Client: Which surface does this 72-residue minibinder cover on the Apibacter AhpC/TSA family protein?

The target sequence is MVKKIYSYLFLIFFNVIIGQALSVPSTKVIHDIKVITFSDLKNIIEDENDKFLVVNFWATWCMPCVVEIPSFMKINEKYKNNAGYKMILINLNPVKNIEFVKRFMRKYSISTDVYLLDDLENMEEWIPSIDPSWEGSIPATVFYKKGIKILFKEQVLNEKELDAIISSNVLTVQHSPEIPK

The starting binder is DEAQELIEEVKKALEENPEVEKEFEVPDDKMRDFFNMMFIVSEEGNIKIHVKVFFRDGKTIAQVKFSKKEDD

The two are predicted to dock like this:
């Protein structure tokens, strides 16, 4: 009798512990990588046409991309609560690396939306579609203001450069001056 | 195995030069395999990689610069 009671209490205790382990709340932004095509990316950019949108292309094998990530995350923390601003990161790793990309995002505290662009066979078509001067190297960052591409940078951007680009465009949106042609 | 051979070739060349450049012709249907190889070379080889691509007549020409990773 006593032996069966202990076994029952053990099973109840074990179930409670497992339940708590399965319920792991995060106080951080929960990362959800969506696998997209280039057509999906165009729709994502169009859906953010009311913002100054920063779109960065990167991969885990691209060391200059990795070097700039801390600067991009620091600047994102500065602007993320501004309704006129958004940053998204477009990952170019093969889709079979997606679990490694997720671990990488945790290691580097990537807090933005991240999409995996699974359209590598069509780069000849979509790379020029982003910017005709793009030679296909990464990191590359494209900037949209009210749905219009205003800047493309095929280079590493440091914190100062990125901050200058964003601050100039987010603040001018509040005054609505026309951008010179 | 191809990635390991490339790692060893590049590491040997980096003993004599600070930077090694190689060019690859990548068929469109092999593009994912190529970038997976770049991933393996970077992570397992501890090699800094910069890729530049040119698109011509249904194929990709990838110019890849390899260098030692700096610890700073």
């Amino acid at each position: 009798m006593v032996k069966k009671i202990y076994s029952y209490l053990f099973l109840i205790f074990f179930n409670v512990i497992i339940g708590q382990a399965l319920s792991v709340p995060s106080t951080k932004v929960i990362h959800d990588i969506k696998v997209i095509t280039f057509s999906d990316l165009k729709n994502i950019i169009e859906d953010e046409n009311d913002k100054f949108l920063v779109v960065n292309f990167w991969a885990t094998w691209c060391m200059p991309c990795v070097v700039e990530i801390p600067s991009f995350m620091k600047i994102n923390e500065k602007y993320k609560n501004n309704a006129g601003y958004k940053m998204i990161l477009i990952n170019l790793n093969p889709v079979k690396n997606i679990e490694f990309v997720k671990r990488f995002m945790r290691k580097y505290s990537i807090s933005t939306d991240v999409y995996l662009l699974d359209d590598l066979e069509n780069m000849e078509e979509w790379i020029p579609s982003i910017d005709p001067s793009w030679e296909g190297s990464i990191p590359a960052t494209v900037f949209y203001k009210k749905g219009i591409k205003i800047l493309f940078k095929e280079q590493v951007l440091n914190e100062k450069e990125l901050d200058a680009i964003i601050s100039s465009n987010v603040l001018t949106v509040q005054h609505s001056p026309e951008i010179p042609k | 195995d191809e990635a390991q051979e490339l790692i060893e070739e590049v590491k040997k060349a980096l003993e004599e030069n600070p930077e090694v450049e190689k060019e690859f012709e990548v068929p469109d249907d092999k593009m994912r395999d190529f970038f997976n190889m770049m991933f393996i070379v970077s992570e397992e080889g501890n090699i800094k990689i910069h890729v530049k691509v040119f698109f011509r007549d249904g194929k990709t020409i990838a110019q890849v610069k390899f260098s030692k990773k700096e610890d700073d």

Consultant: Its second helix and second strand cover a largely hydrophobic patch of loops and helices with an acidic edge. Every structure and outcome here is computed, and none comes from an assay.

Client: Could F39L/F55E cost the starting binder some of its grip?

Consultant: Yes, the predicted grip loosens. The binder's helix residue F39 lies against target W61, N97 and F100, while its strand residue F55 meets target M123 and E124. The variant has no reliable pose, and neither swap can be blamed alone.

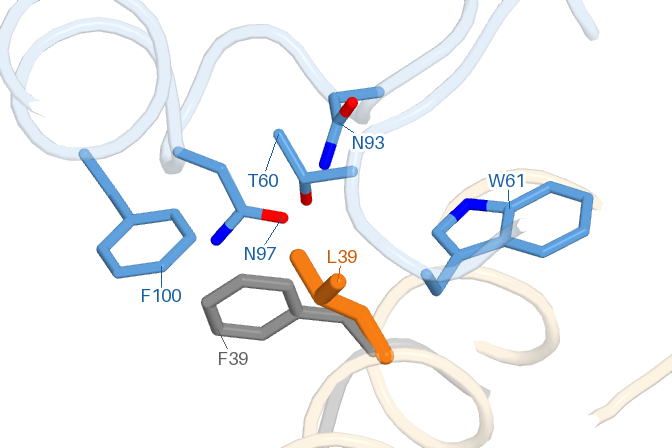
F39L is overlaid on the earlier pose near target W61, N97 and F100, with the old side chain gray, the new orange and target residues blue. Throughout, dashed lines are the polar contacts of just the one model drawn; the description keeps to bonds found in a majority of the models.

Client: What is your verdict on F55H: a help, a hindrance, or neither?

Consultant: A predicted hindrance. The new contacts are uncertain, but the smaller, more polar histidine may cover target M123 less well.

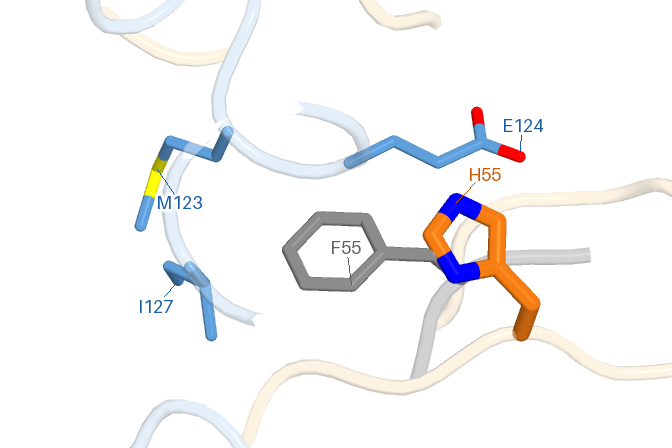
F55H is overlaid on the earlier pose near target M123, E124 and I127.

Client: Is E43I/F54K expected to keep, gain or lose binding?

Consultant: It is expected to lose binding. The binder's helix residue E43 rests against target F100, and its strand residue F54 only grazes target E135. Without a dependable new pose, the contacts don't explain the loss.

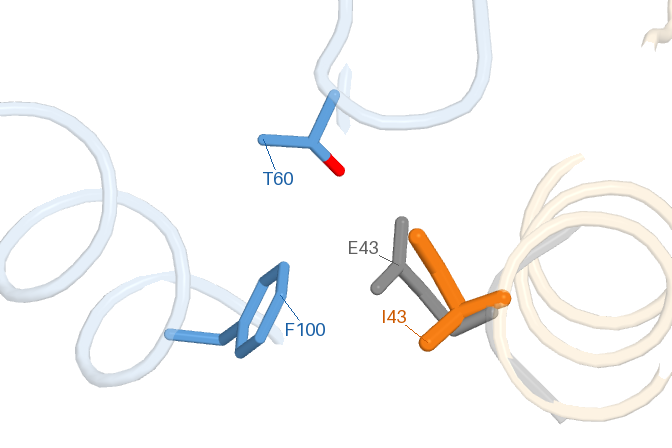
E43I is overlaid on the earlier pose near target T60 and F100.

Client: What is the expected affinity change for F35I/G58K?

Consultant: A decrease is predicted. Binder F35 nestles among target W61, P94 and M123, whereas G58, in a binder loop, makes no lasting contact. Isoleucine may fill the ring's space poorly, though the pose is unresolved and G58K could contribute.

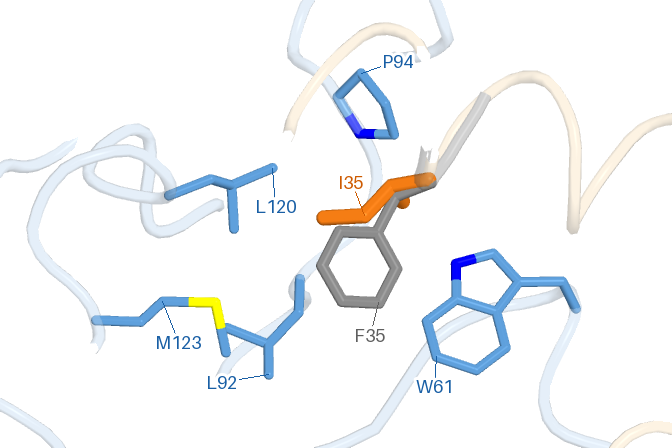
F35I is overlaid on the earlier pose near target W61, P94 and M123.

Client: Does R32Y/V53R hold on more tightly?

Consultant: Seemingly not; its modelled grip loosens. Binder R32 forms salt bridges with target D118 and E121, which tyrosine cannot do. Binder V53 lies against target G136 and bonds backbone to backbone with E135, where arginine may be too bulky. No clear pose settles either idea.

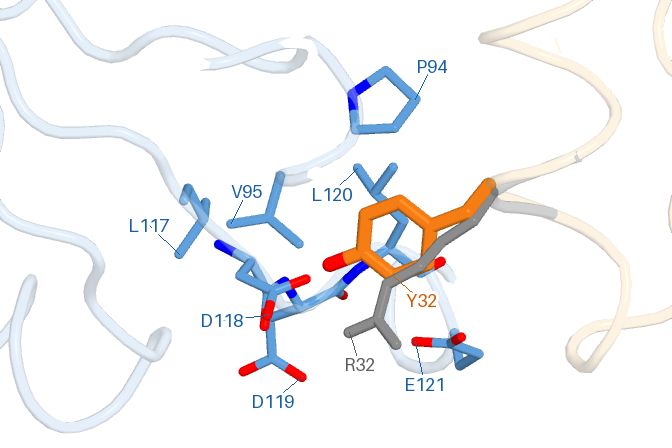
R32Y is overlaid on the earlier pose near target D118 and E121.

Client: Should V53Y be considered a gain-of-binding design?

Consultant: No, it is predicted to lose binding, and its placement is uncertain. Both tyrosine and arginine are much larger than valine, which suggests limited room beside target G136.

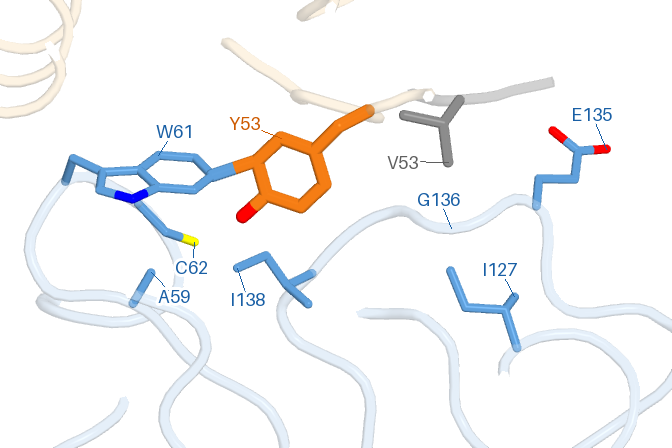
V53Y is shown with target W61, I127, E135 and G136.

Client: Could F39Y/E43D cost some grip?

Consultant: Yes, the computed grip loosens, so the start remains the working design. Both original residues touch target F100. The swaps add a hydroxyl and shorten an acidic side chain, but with no trustworthy pose I cannot say which matters.

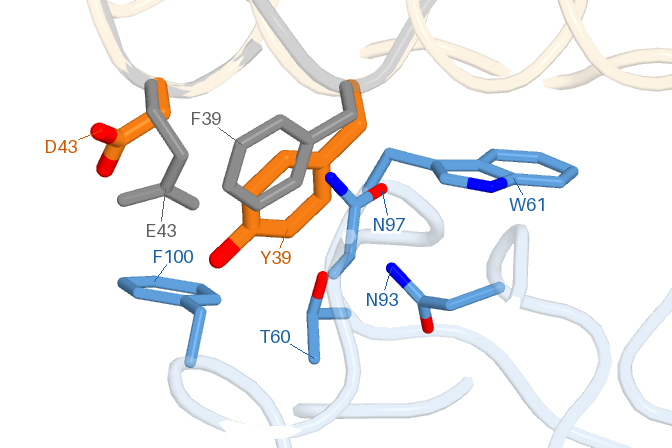
F39Y/E43D is overlaid on the earlier pose near target W61, N97 and F100.

Client: Is D28S/D29S a help, a hindrance, or neither?

Consultant: A large predicted help, and it becomes the working design. On the binder's helix, D28 sits near the like-charged target E124, and D29 brushes target E121. The serines touch this acidic edge only lightly, so together they probably relieve repulsion.

The strand adjusts too. Binder I49 gains a backbone hydrogen bond with target M63, binder H50 meets target P64, and binder V53 switches its backbone bond from target E135 to G136.

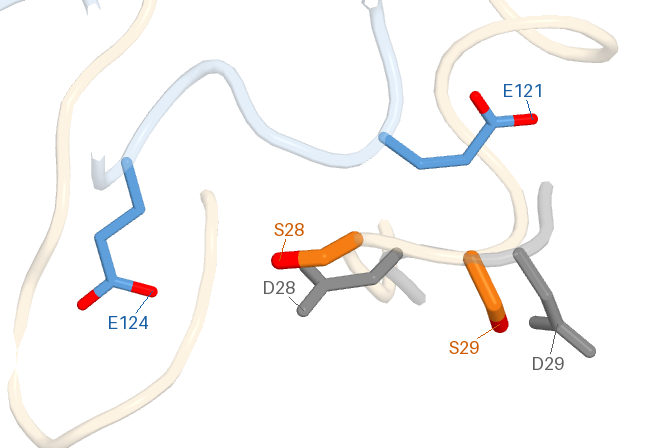
D28S/D29S is shown with target E121 and E124.

Client: Would adding V51A/D72Q keep, gain or lose binding?

Consultant: It is predicted to gain, and both swaps carry forward. Binder position 51 touches target W61 before and after, while the terminal position 72 has no stable contact either way. Elsewhere, binder M31 gains contact with target M123, F35 with target L92, and K52 with target E135. Alanine may let the binder settle closer, but its effect isn't isolated.

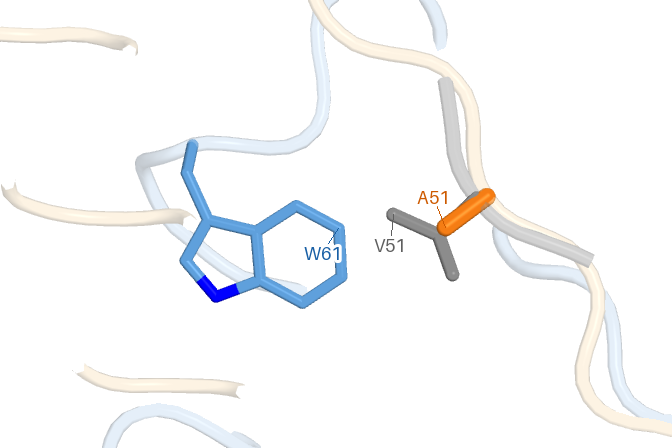
V51A is shown with target W61.

Client: What affinity change is expected for K52E/F55I?

Consultant: A large predicted decrease. In the working design, K52 forms a salt bridge with target E135, and F55 touches target M123, E124 and I127. Glutamate probably turns attraction into repulsion, and isoleucine may cover less surface, though the variant cannot be placed reliably.

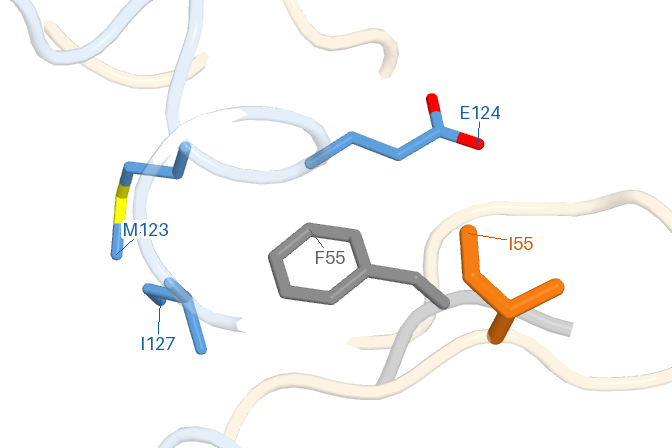
F55I is overlaid on the earlier pose near target M123, E124 and I127.

Client: Does R32E/F35I hold the target more tightly?

Consultant: Seemingly not; its modelled grip loosens greatly, with no settled pose. Glutamate at binder position 32 would face the target acids D118 and E121. The binder also gives up the F35 ring, which now contacts target W61, L92, P94, L120 and M123. Either swap could be costly.

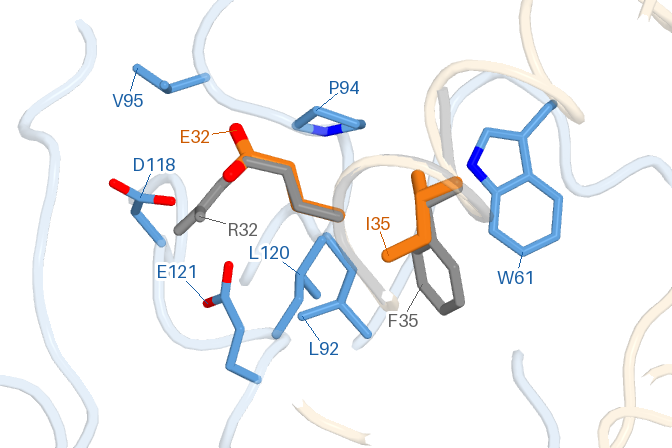
R32E/F35I is overlaid on the earlier pose near target W61, P94, D118 and E121.

Client: Should M31W/K52L count as a gain-of-binding design?

Consultant: No, it loses a great deal of predicted binding. Tryptophan at binder position 31 meets target L120 and M123, as methionine does. Leucine at 52 still touches target S137 but loses E135 and its salt bridge. That loss may outweigh a new bridge from binder R56 to target E135 and a hydrogen bond from binder S28 to target E124, although tryptophan's bulk could also hurt.

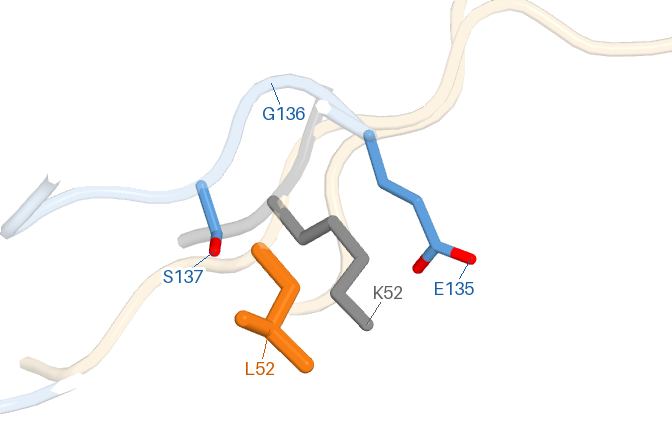
K52L is shown with target E135, G136 and S137.

Client: Could K48G cost the binder some grip?

Consultant: No, the predicted grip tightens greatly, and this becomes the working design. The binder's strand residue K48 leans on target M63, which glycine hardly reaches. Binder H50 gains a hydrogen bond to the backbone of target I138. Binder R32 gains one to the backbone of target D118 and trades contact with target P94 for L120. Removing the side chain, or freeing the backbone, may let the binder seat better.

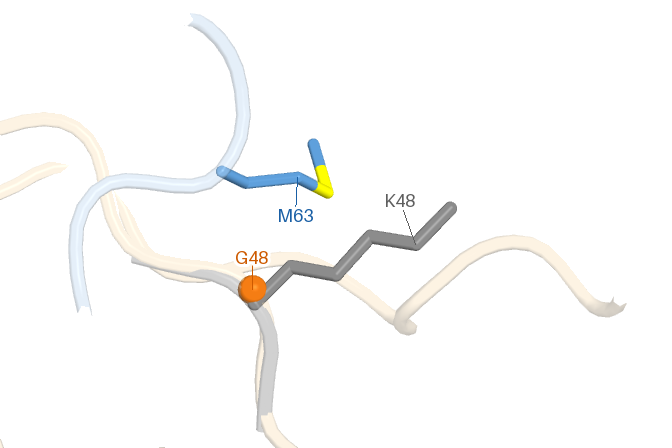
K48G is shown with target M63.

Client: What is your verdict on F39Y alone?

Consultant: Neither help nor hindrance in the prediction, so the working design keeps F39. Both rings rest against target N97 and F100. This casts suspicion on E43D in the earlier pair, although the rest of the binder differs there.

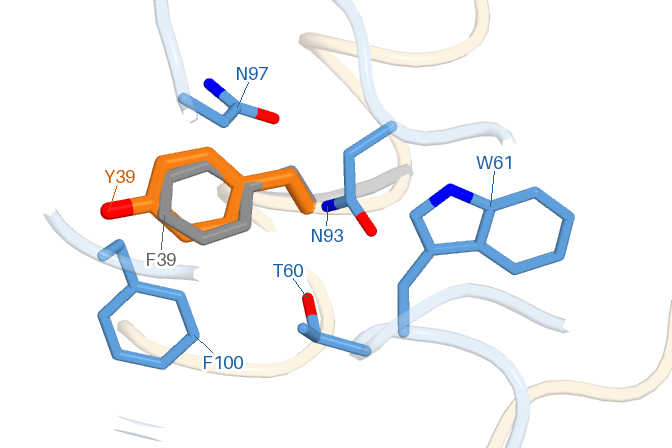
F39Y is shown with target W61, N97 and F100.

Client: Is N36D/F55R expected to keep, gain or lose binding?

Consultant: It is expected to keep it, and the working design stays unchanged. Aspartate at binder position 36 retains the hydrogen bond to target N97 and adds a salt bridge with K96. Arginine at 55 keeps contact with target E124 and adds a bridge to it.

Binder S28 also gains a hydrogen bond to target E124. Binder R32 regains target P94, but loses its bond to the D118 backbone and its packing against E121. The gains and losses may cancel.

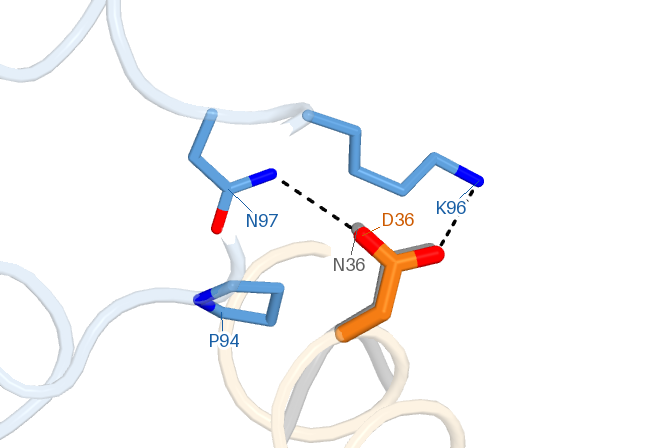
N36D is shown with target P94, K96 and N97.

Client: Which design ranks best overall?

Consultant: The one carrying D28S/D29S/K48G/V51A/D72Q, which is predicted to bind far better than the start and has a confidently modelled interface.

Its sequence is DEAQELIEEVKKALEENPEVEKEFEVPSSKMRDFFNMMFIVSEEGNIGIHAKVFFRDGKTIAQVKFSKKEDQ

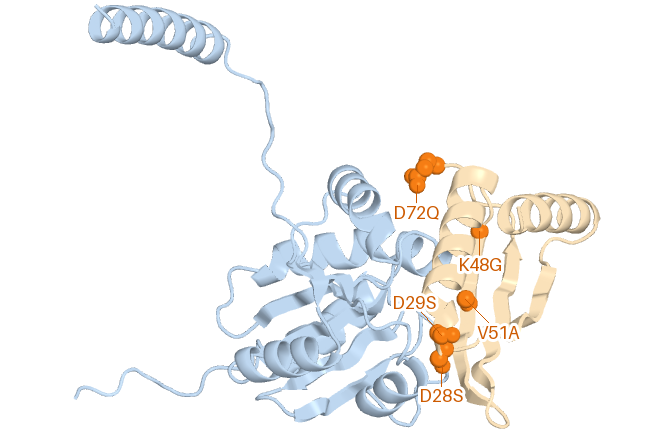
The final complex shows the target in pale blue and the binder in pale orange, with side chains that differ from the start as orange spheres.

Client: What does this target want from a binder?

Consultant: On the binder's helix, the predictions favor phenylalanine at 35 against the hydrophobic patch around target W61, arginine at 32 for target D118 and E121, and phenylalanine or tyrosine at 39 beside target F100. Small neutral residues at 28 and 29 suit the acidic edge.

On the binder's strand, they favor backbone bonds from I49 and V53, glycine at 48, compact side chains at 53 and probably 51, and lysine at 52 for target E135. Position 55 suits phenylalanine over histidine, and tolerates arginine alongside N36D.

They argue against acids facing the target's acids, bulk at 53 and losing the ring at 35, though much of that evidence comes from paired swaps. Extra salt bridges do not guarantee stronger predicted binding.